Substitutions in an antibody Fv designed against an Hpt domain protein

The target was an Hpt domain protein from Rhodobacterales: MIDWPRVAELRDEIGVTEFDEVVPLFLQEVEATIADLPLRLHSAPETEAALHSLRGSALNLGFSAFAAICDDYEKTASAGDTAGIDMTLIAGLYEQSREAFLRDLPNQIAA

The starting Fv, numbered sequentially along each chain, was: VH: EVQLVQSGAEVKKPGSSVKVSCKASGGTIKNLITSWVRQAPGQGLEWMGGIYAADGTTNYAQKFQGRVTITADESTSTAYMELSSLRSEDTAVYYCARSPPGFPLFFSWGQGTLVTVSS VL: NFMLTQPHSVSESPGKTVTISCTRSSGSSSSMNVYWYQQRPGSAPTTVIYRNDDWTSGVPDRFSGSIDSSSNSASLTISGLKTEDEADYYCQSKDIITDHLVFGGGTKLTVL

Here is the predicted structure of the unmutated complex.
Amino acid sequence: MIDWPRVAELRDEIGVTEFDEVVPLFLQEVEATIADLPLRLHSAPETEAALHSLRGSALNLGFSAFAAICDDYEKTASAGDTAGIDMTLIAGLYEQSREAFLRDLPNQIAA
Amino acid sequence: EVQLVQSGAEVKKPGSSVKVSCKASGGTIKNLITSWVRQAPGQGLEWMGGIYAADGTTNYAQKFQGRVTITADESTSTAYMELSSLRSEDTAVYYCARSPPGFPLFFSWGQGTLVTVSS
Amino acid sequence: NFMLTQPHSVSESPGKTVTISCTRSSGSSSSMNVYWYQQRPGSAPTTVIYRNDDWTSGVPDRFSGSIDSSSNSASLTISGLKTEDEADYYCQSKDIITDHLVFGGGTKLTVL
């Protein structure tokens, strides 16, 4: 669910002190994009763009399962289909990933 | 700690090109977007474009499409911005800045590089 | 792309409160994410990371931000104003359609 080696790599690139401060803002940015997504479903290009952004954020946080669903839906939207996008699945998988990430983050990067 | 260190000031003639470097000291640039932002004298900040170094993907502001080329070298942790067909209006301080993919916050900035375009 | 509009200048006395607005030209009824940067004369911008939370290293608690959904705007509020707060302030957001970044025109804060 969480790609911890990738999280550690990002932490090294950002800086240890900065990473702790940026993570909450990062999660807030993702949550805002998810909240906007239903408003964009009328437009396949806008939906594709939002999912592309979510996929990038997900990979950055190591949310590998969430990134996979964003990638799949990005491809679906790229083909012009937004009707099959399950917002409950997106929101649920994000929350599951966020809970696992925040629960385990202190122990995973402290080692 | 990671610092962004840019190349020195340049004086250029109209019609020429300039290439500014931005080195991430004490870190790598692999999983970050390095963006370029310029500021003409007395003016505001203007985003020019950026690069995701891991795969080389670039995104350019429409105003600079066709004149700007942004590249990255992971082995030296350095990003480059090249602006061609320079005119006097391109006189500005050019900053590099870094953000994570999917997150538009610039969490660090270079010191700036003054590029002066004059006859 | 949308534009971000800021007042050109604001001024206020030490110890008072000032608010700098940032208004998006084409809007959504959803959350607006805006980040703020401070630039002192002759210096590079520095990050004053802000939305409706004030989690940034080295940023005093007297800096805060808000979003006003009804006006499609964000605000940076500085209370207990100090002379060291005198600077230019820029808001910034992302156009999710183009993936382009957009800066506001900047606001010069004068502390008298």
């Amino acid at each position: 669910m969480i790609d911890w080696p990738r999280v550690a790599e990002l932490r090294d690139e950002i800086g240890v002190t900065e990473f702790d401060e940026v993570v909450p803002l990062f999660l807030q940015e993702v949550e805002a994009t998810i909240a906007d997504l239903p408003l964009r479903l009328h437009s396949a290009p806008e939906t594709e763009a939002a999912l592309h952004s979510l996929r990038g954020s997900a990979l950055n946080l190591g949310f590998s399962a969430f990134a996979a669903i964003c990638d799949d839906y990005e491809k679906t939207a790229s083909a012009g289909d937004t009707a099959g996008i399950d917002m409950t699945l997106i929101a649920g998988l994000y929350e599951q990933s966020r809970e696992a990430f925040l629960r385990d983050l202190p122990n995973q990067i402290a080692a | 700690e990671v610092q962004l260190v840019q190349s020195g000031a340049e004086v250029k003639k109209p019609g020429s090109s300039v290439k500014v470097s931005c080195k991430a000291s004490g870190g790598t640039i692999k999983n970050l977007i390095t963006s370029w932002v310029r500021q003409a004298p007395g003016q505001g900040l203007e985003w020019m474009g950026g690069i995701y170094a891991a795969d080389g993907t670039t995104n350019y502001a429409q105003k600079f499409q066709g004149r700007v080329t942004i590249t990255a070298d992971e082995s030296t942790s350095t990003a480059y911005m090249e602006l061609s067909s320079l005119r006097s209006e391109d006189t500005a301080v050019y900053y590099c800045a870094r953000s994570p993919p999917g997150f538009p916050l610039f969490f660090s900035w270079g010191q700036g590089t003054l590029v002066t375009v004059s006859s | 792309n949308f534009m971000l509009t800021q007042p050109h200048s604001v001024s206020e006395s030490p110890g008072k409160t000032v608010t700098i607005s940032c208004t998006r030209s084409s809007g959504s009824s959803s959350s607006m994410n805006v980040y703020w940067y401070q630039q002192r004369p002759g210096s590079a911008p520095t990050t004053v990371i802000y939305r409706n939370d004030d989690w940034t290293s080295g940023v005093p608690d007297r800096f805060s931000g808000s979003i006003d959904s009804s006006s499609n705007s964000a605000s940076l509020t500085i209370s207990g104003l100090k002379t060291e707060d005198e600077a230019d302030y820029y808001c910034q957001s992302k156009d999710i359609i183009t993936d382009h970044l957009v800066f506001g025109g900047g606001t010069k804060l004068t502390v008298l």

All structures were computed, and every binding outcome was judged from those models rather than measured.

The first variant combined heavy-chain T28→R / light-chain I96→N. The threonine had hydrogen-bonded to target E13, and the isoleucine had rested against target A50 and S53. Predicted affinity decreased, and the starting design remained the running best. The arginine only grazed target E13, and the asparagine only grazed target R40. Losing either the hydrogen bond or the nonpolar packing could have been responsible.

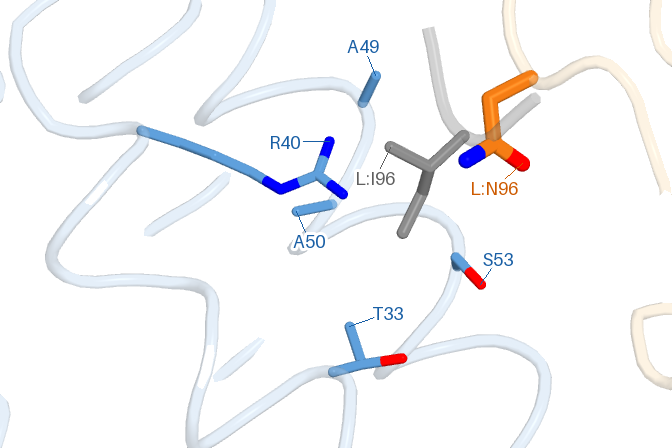
Light-chain I96→N is shown near target R40, A50 and S53, with the old side chain gray, the new one orange and target residues blue. Here and below, any dashes link polar atoms that lie close in one sampled model; the text goes by what most predictions agree on, which may be fewer bonds.

Heavy-chain F107→K replaced a CDR-H3 ring that lay against target I14. The result was a predicted loss, and the substitution was dropped. The lysine contacted target E18 and formed a salt bridge with E21, which apparently did not compensate for the hydrophobic contact given up.

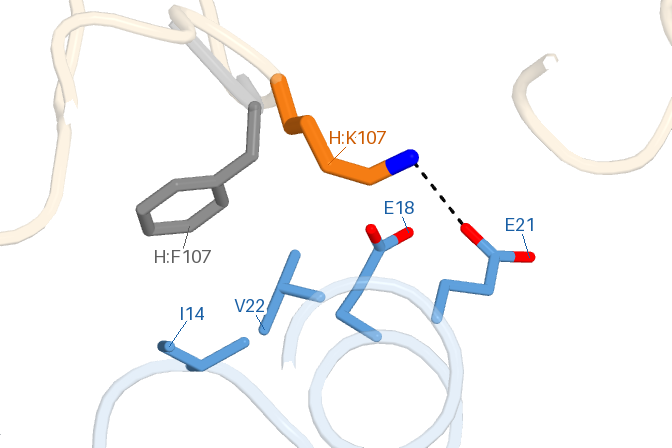
Heavy-chain F107→K is shown with target I14, E18, E21 and V22.

Heavy-chain P104→D altered a CDR-H3 proline that packed against target E29. This variant was expected to be a weaker binder and was set aside. The aspartate found no lasting contact, plausibly because a carboxylate is a poor neighbor for glutamate. Removing the proline may also have loosened the loop.

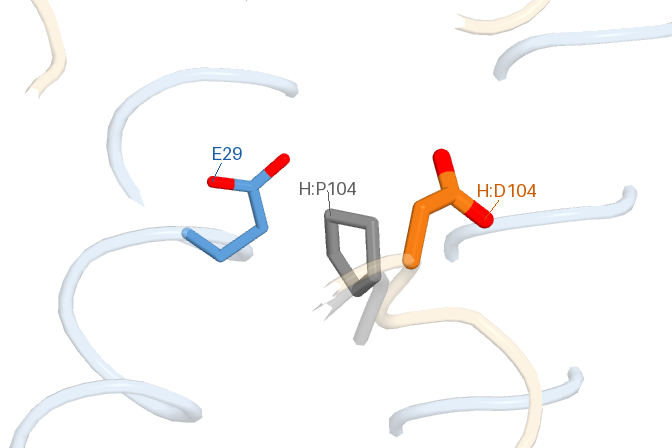
Heavy-chain P104→D is shown with target E29.

Light-chain D53→S changed a CDR-L2 residue hydrogen-bonded to target Q28. Predicted affinity was essentially unchanged, so the aspartate stayed. The serine made no steady contact with the target, suggesting that the bond was dispensable or that contact changes elsewhere offset its loss.

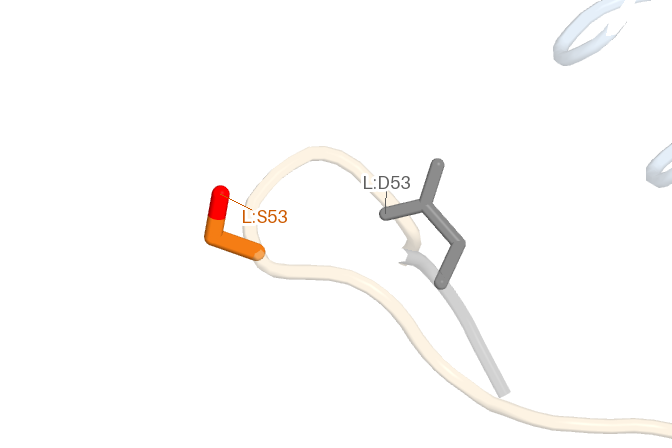
Light-chain D53→S is shown with the old binder overlaid on the new pose and no target residue near enough to draw.

Light-chain K94→R exchanged a CDR-L3 lysine that donated a hydrogen bond to target S53. Predicted affinity increased, making this the running best. The arginine kept that bond and added a salt bridge to target E29. Its broad guanidinium group probably helped by engaging both partners at once.

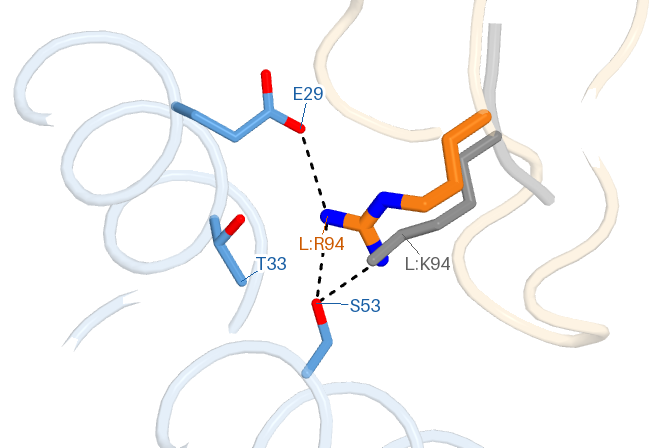
Light-chain K94→R is shown with target E29, T33 and S53.

Heavy-chain T28→S trimmed a CDR-H1 residue that by now only brushed target E13. There was no appreciable predicted change, and the threonine was kept. Serine touched E13 just as lightly, so the methyl group seemed to matter little.

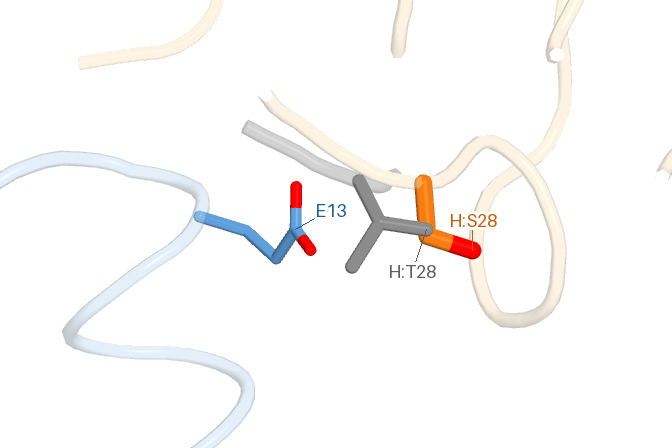
Heavy-chain T28→S is shown with target E13.

Light-chain S30→G removed a CDR-L1 side chain at a position in marginal contact with target D36. It produced a predicted gain and was carried forward. The glycine remained peripheral, but light-chain S31 and N52 gained hydrogen bonds to target D36 and Q28, respectively, and light-chain I96 regained contact with target S53. The backbone freedom of glycine may have let the surrounding loops settle more favorably.

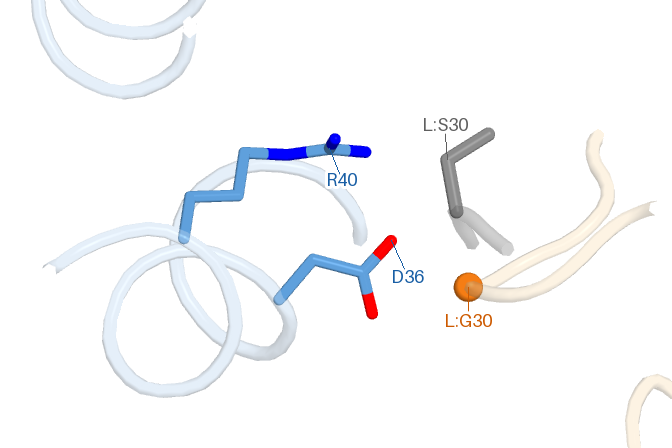
Light-chain S30→G is shown with target D36 and R40.

The next variant carried heavy-chain P100→L / light-chain N33→M. The proline had touched target F26, while the asparagine had packed against and hydrogen-bonded to target E29. The pair was expected to give a stronger binder, and both were retained. The leucine reached target L10, F26 and N60, and the methionine lay along target Q28, E29 and A32. Broader nonpolar packing likely outweighed the lost hydrogen bond, although the two contributions could not be separated.

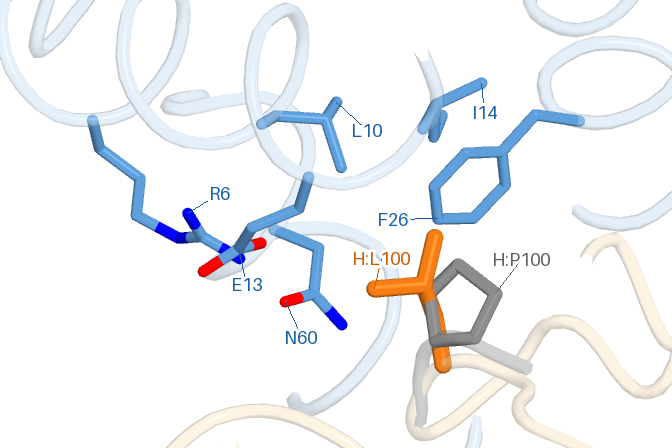
Heavy-chain P100→L is shown with target L10, I14, F26 and N60.

Light-chain S31→N / Y35→M / W55→H altered, respectively, hydrogen-bond partners of target D36 and E29 and a ring resting on target P24. Predicted affinity decreased sharply, and none was kept. The asparagine still bonded to target D36 and also engaged A32, but the methionine and histidine had no stable target contacts. Loss of the tyrosine's bond, the tryptophan's packing or both was the likeliest cause.

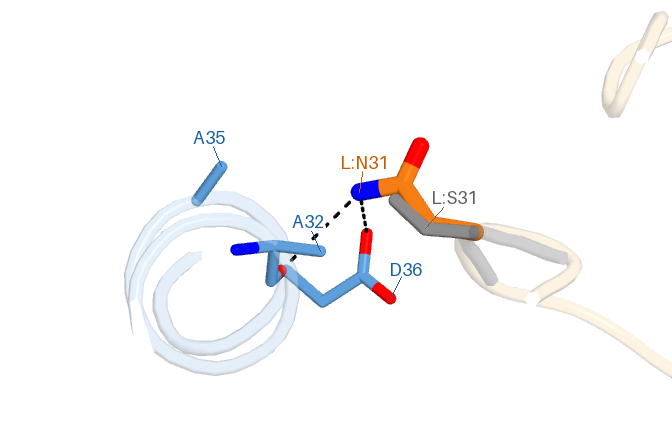
Light-chain S31→N is shown with target A32, A35 and D36.

In heavy-chain A54→L / light-chain M32→P / light-chain N52→I, only the asparagine had held a steady contact, a hydrogen bond to target Q28. A predicted gain followed, and all three entered the running best. The isoleucine packed against target L25 and Q28, the proline skimmed target D36, and the leucine made no persistent contact. Hydrophobic contact with target L25 offered the simplest explanation, but the proline might also have shaped CDR-L1, and none was tested alone.

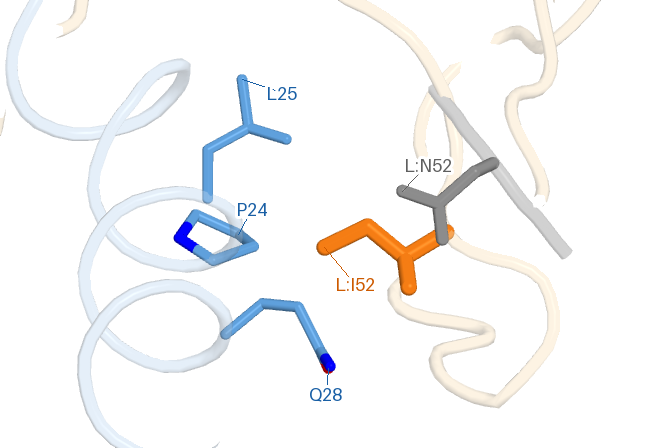
Light-chain N52→I is shown with target P24, L25 and Q28.

Heavy-chain G102→S / heavy-chain F106→L / light-chain I96→L came next. The glycine had formed a backbone hydrogen bond to target S57, the phenylalanine had no steady target partner, and the isoleucine had touched target A50 and S53. This variant was expected to be a weaker binder and was discarded. The serine kept the backbone bond and met target S53 and G56, heavy-chain L106 remained unengaged, and light-chain L96 lay against target R40, A49 and A50. Light-chain M33 lost its packing with target E29, but new hydrogen bonds appeared elsewhere, so the contacts did not clearly explain the result.

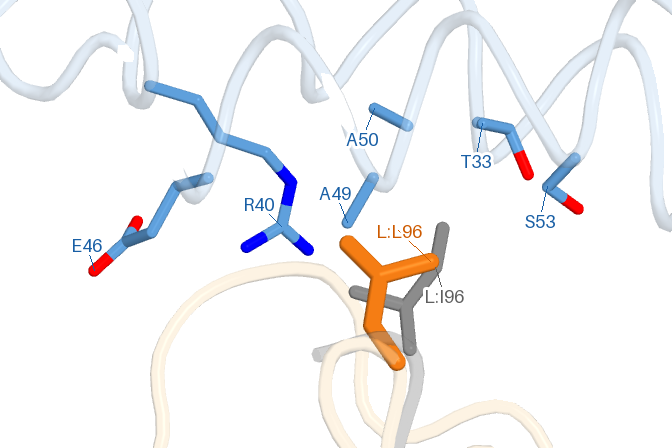
Light-chain I96→L is shown with target R40, A49, A50 and S53.

Light-chain M33→H replaced the methionine lying along target Q28 and E29. The predicted loss was large, and methionine stayed. Histidine touched the same residues, but heavy-chain F103 moved from target V22 and L25 toward V30 and S57, and heavy-chain P104 left target E29. The rigid, polar ring may have fitted less well than a flexible chain, disturbing the seating of CDR-H3.

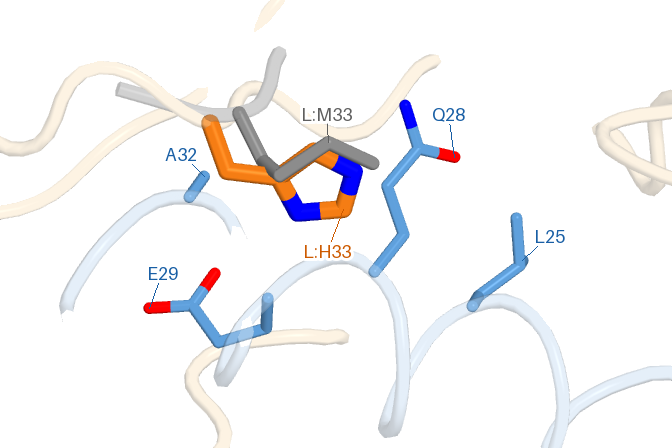
Light-chain M33→H is shown with target L25, Q28, E29 and A32.

Heavy-chain L100→R changed the leucine in contact with target L10 and F26. Predicted affinity decreased steeply, leaving the running best unaltered. The arginine formed a salt bridge with target E13, hydrogen-bonded to N60 and touched L10 and I14, but it lost F26 and approached the positively charged target R6. Heavy-chain F103 again left target V22 and L25. Repulsion and the cost of placing a charge in a hydrophobic patch probably outweighed the new polar bonds.

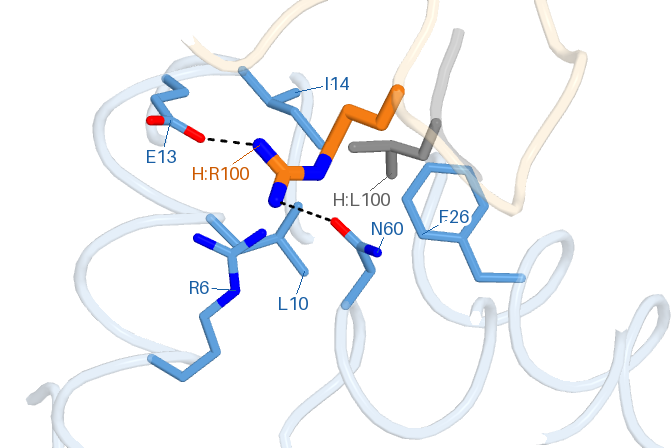
Heavy-chain L100→R is shown with target R6, L10, E13, F26 and N60.

Another variant combined heavy-chain P101→K / light-chain M33→F / light-chain R94→K. The proline had made a backbone hydrogen bond to target N60, the methionine had touched target Q28 and E29, and the arginine had linked target E29 and S53. The combination gave a predicted loss and was not adopted. Heavy-chain K101 preserved the backbone bond and light-chain F33 additionally reached target A32, but light-chain K94 held only target S53. The missing salt bridge may have contributed, as may another shift of heavy-chain F103 away from target V22 and L25.

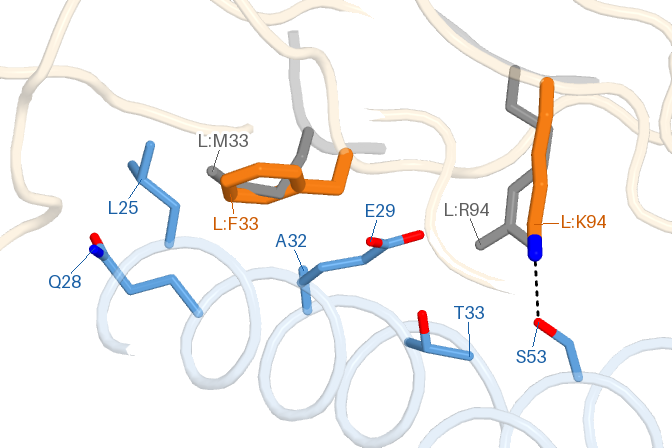
Light-chain M33→F / R94→K is shown with target Q28, E29, A32 and S53.

The best design overall carried heavy-chain A54→L / P100→L and light-chain S30→G / M32→P / N33→M / N52→I / K94→R. Its interface was modelled with confidence, and it was expected to be a much stronger binder than the starting Fv.

Its sequence was: VH: EVQLVQSGAEVKKPGSSVKVSCKASGGTIKNLITSWVRQAPGQGLEWMGGIYALDGTTNYAQKFQGRVTITADESTSTAYMELSSLRSEDTAVYYCARSLPGFPLFFSWGQGTLVTVSS VL: NFMLTQPHSVSESPGKTVTISCTRSSGSSGSPMVYWYQQRPGSAPTTVIYRIDDWTSGVPDRFSGSIDSSSNSASLTISGLKTEDEADYYCQSRDIITDHLVFGGGTKLTVL

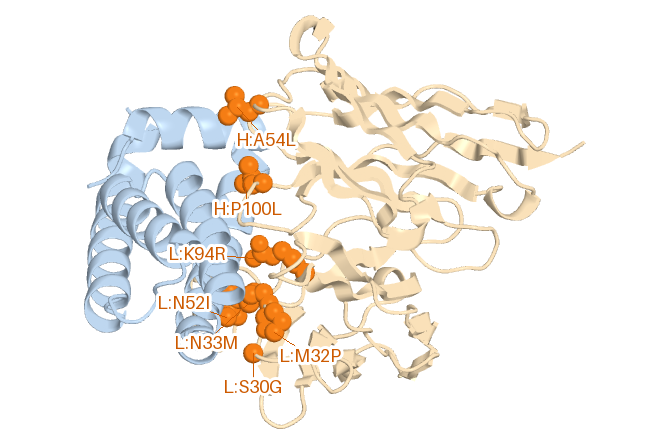
The final complex is shown with the target pale blue, the binder pale orange and the substituted side chains as orange spheres.

Overall, the predictions favored nonpolar CDR-H3 side chains on the target's hydrophobic helical surface: heavy-chain L100 on target L10 and F26, heavy-chain F103 on target V22, L25 and F26, and heavy-chain F107 on target I14. Backbone hydrogen bonds tied the same loop to target S57 and N60. Target E29 was best served by a salt bridge from light-chain R94, a hydrogen bond from light-chain Y35, and uncharged packing from light-chain M33 and heavy-chain P104. The favored light chain also had glycine at position 30 and hydrophobic I52, W55 and I96 against target L25, P24 and A50, respectively, although those three were only varied alongside other positions. The predictions disfavored positive charge at heavy-chain 100 or 107 even when a salt bridge formed, aspartate at heavy-chain 104, histidine at light-chain 33, and changes that drew heavy-chain F103 away from target V22 and L25.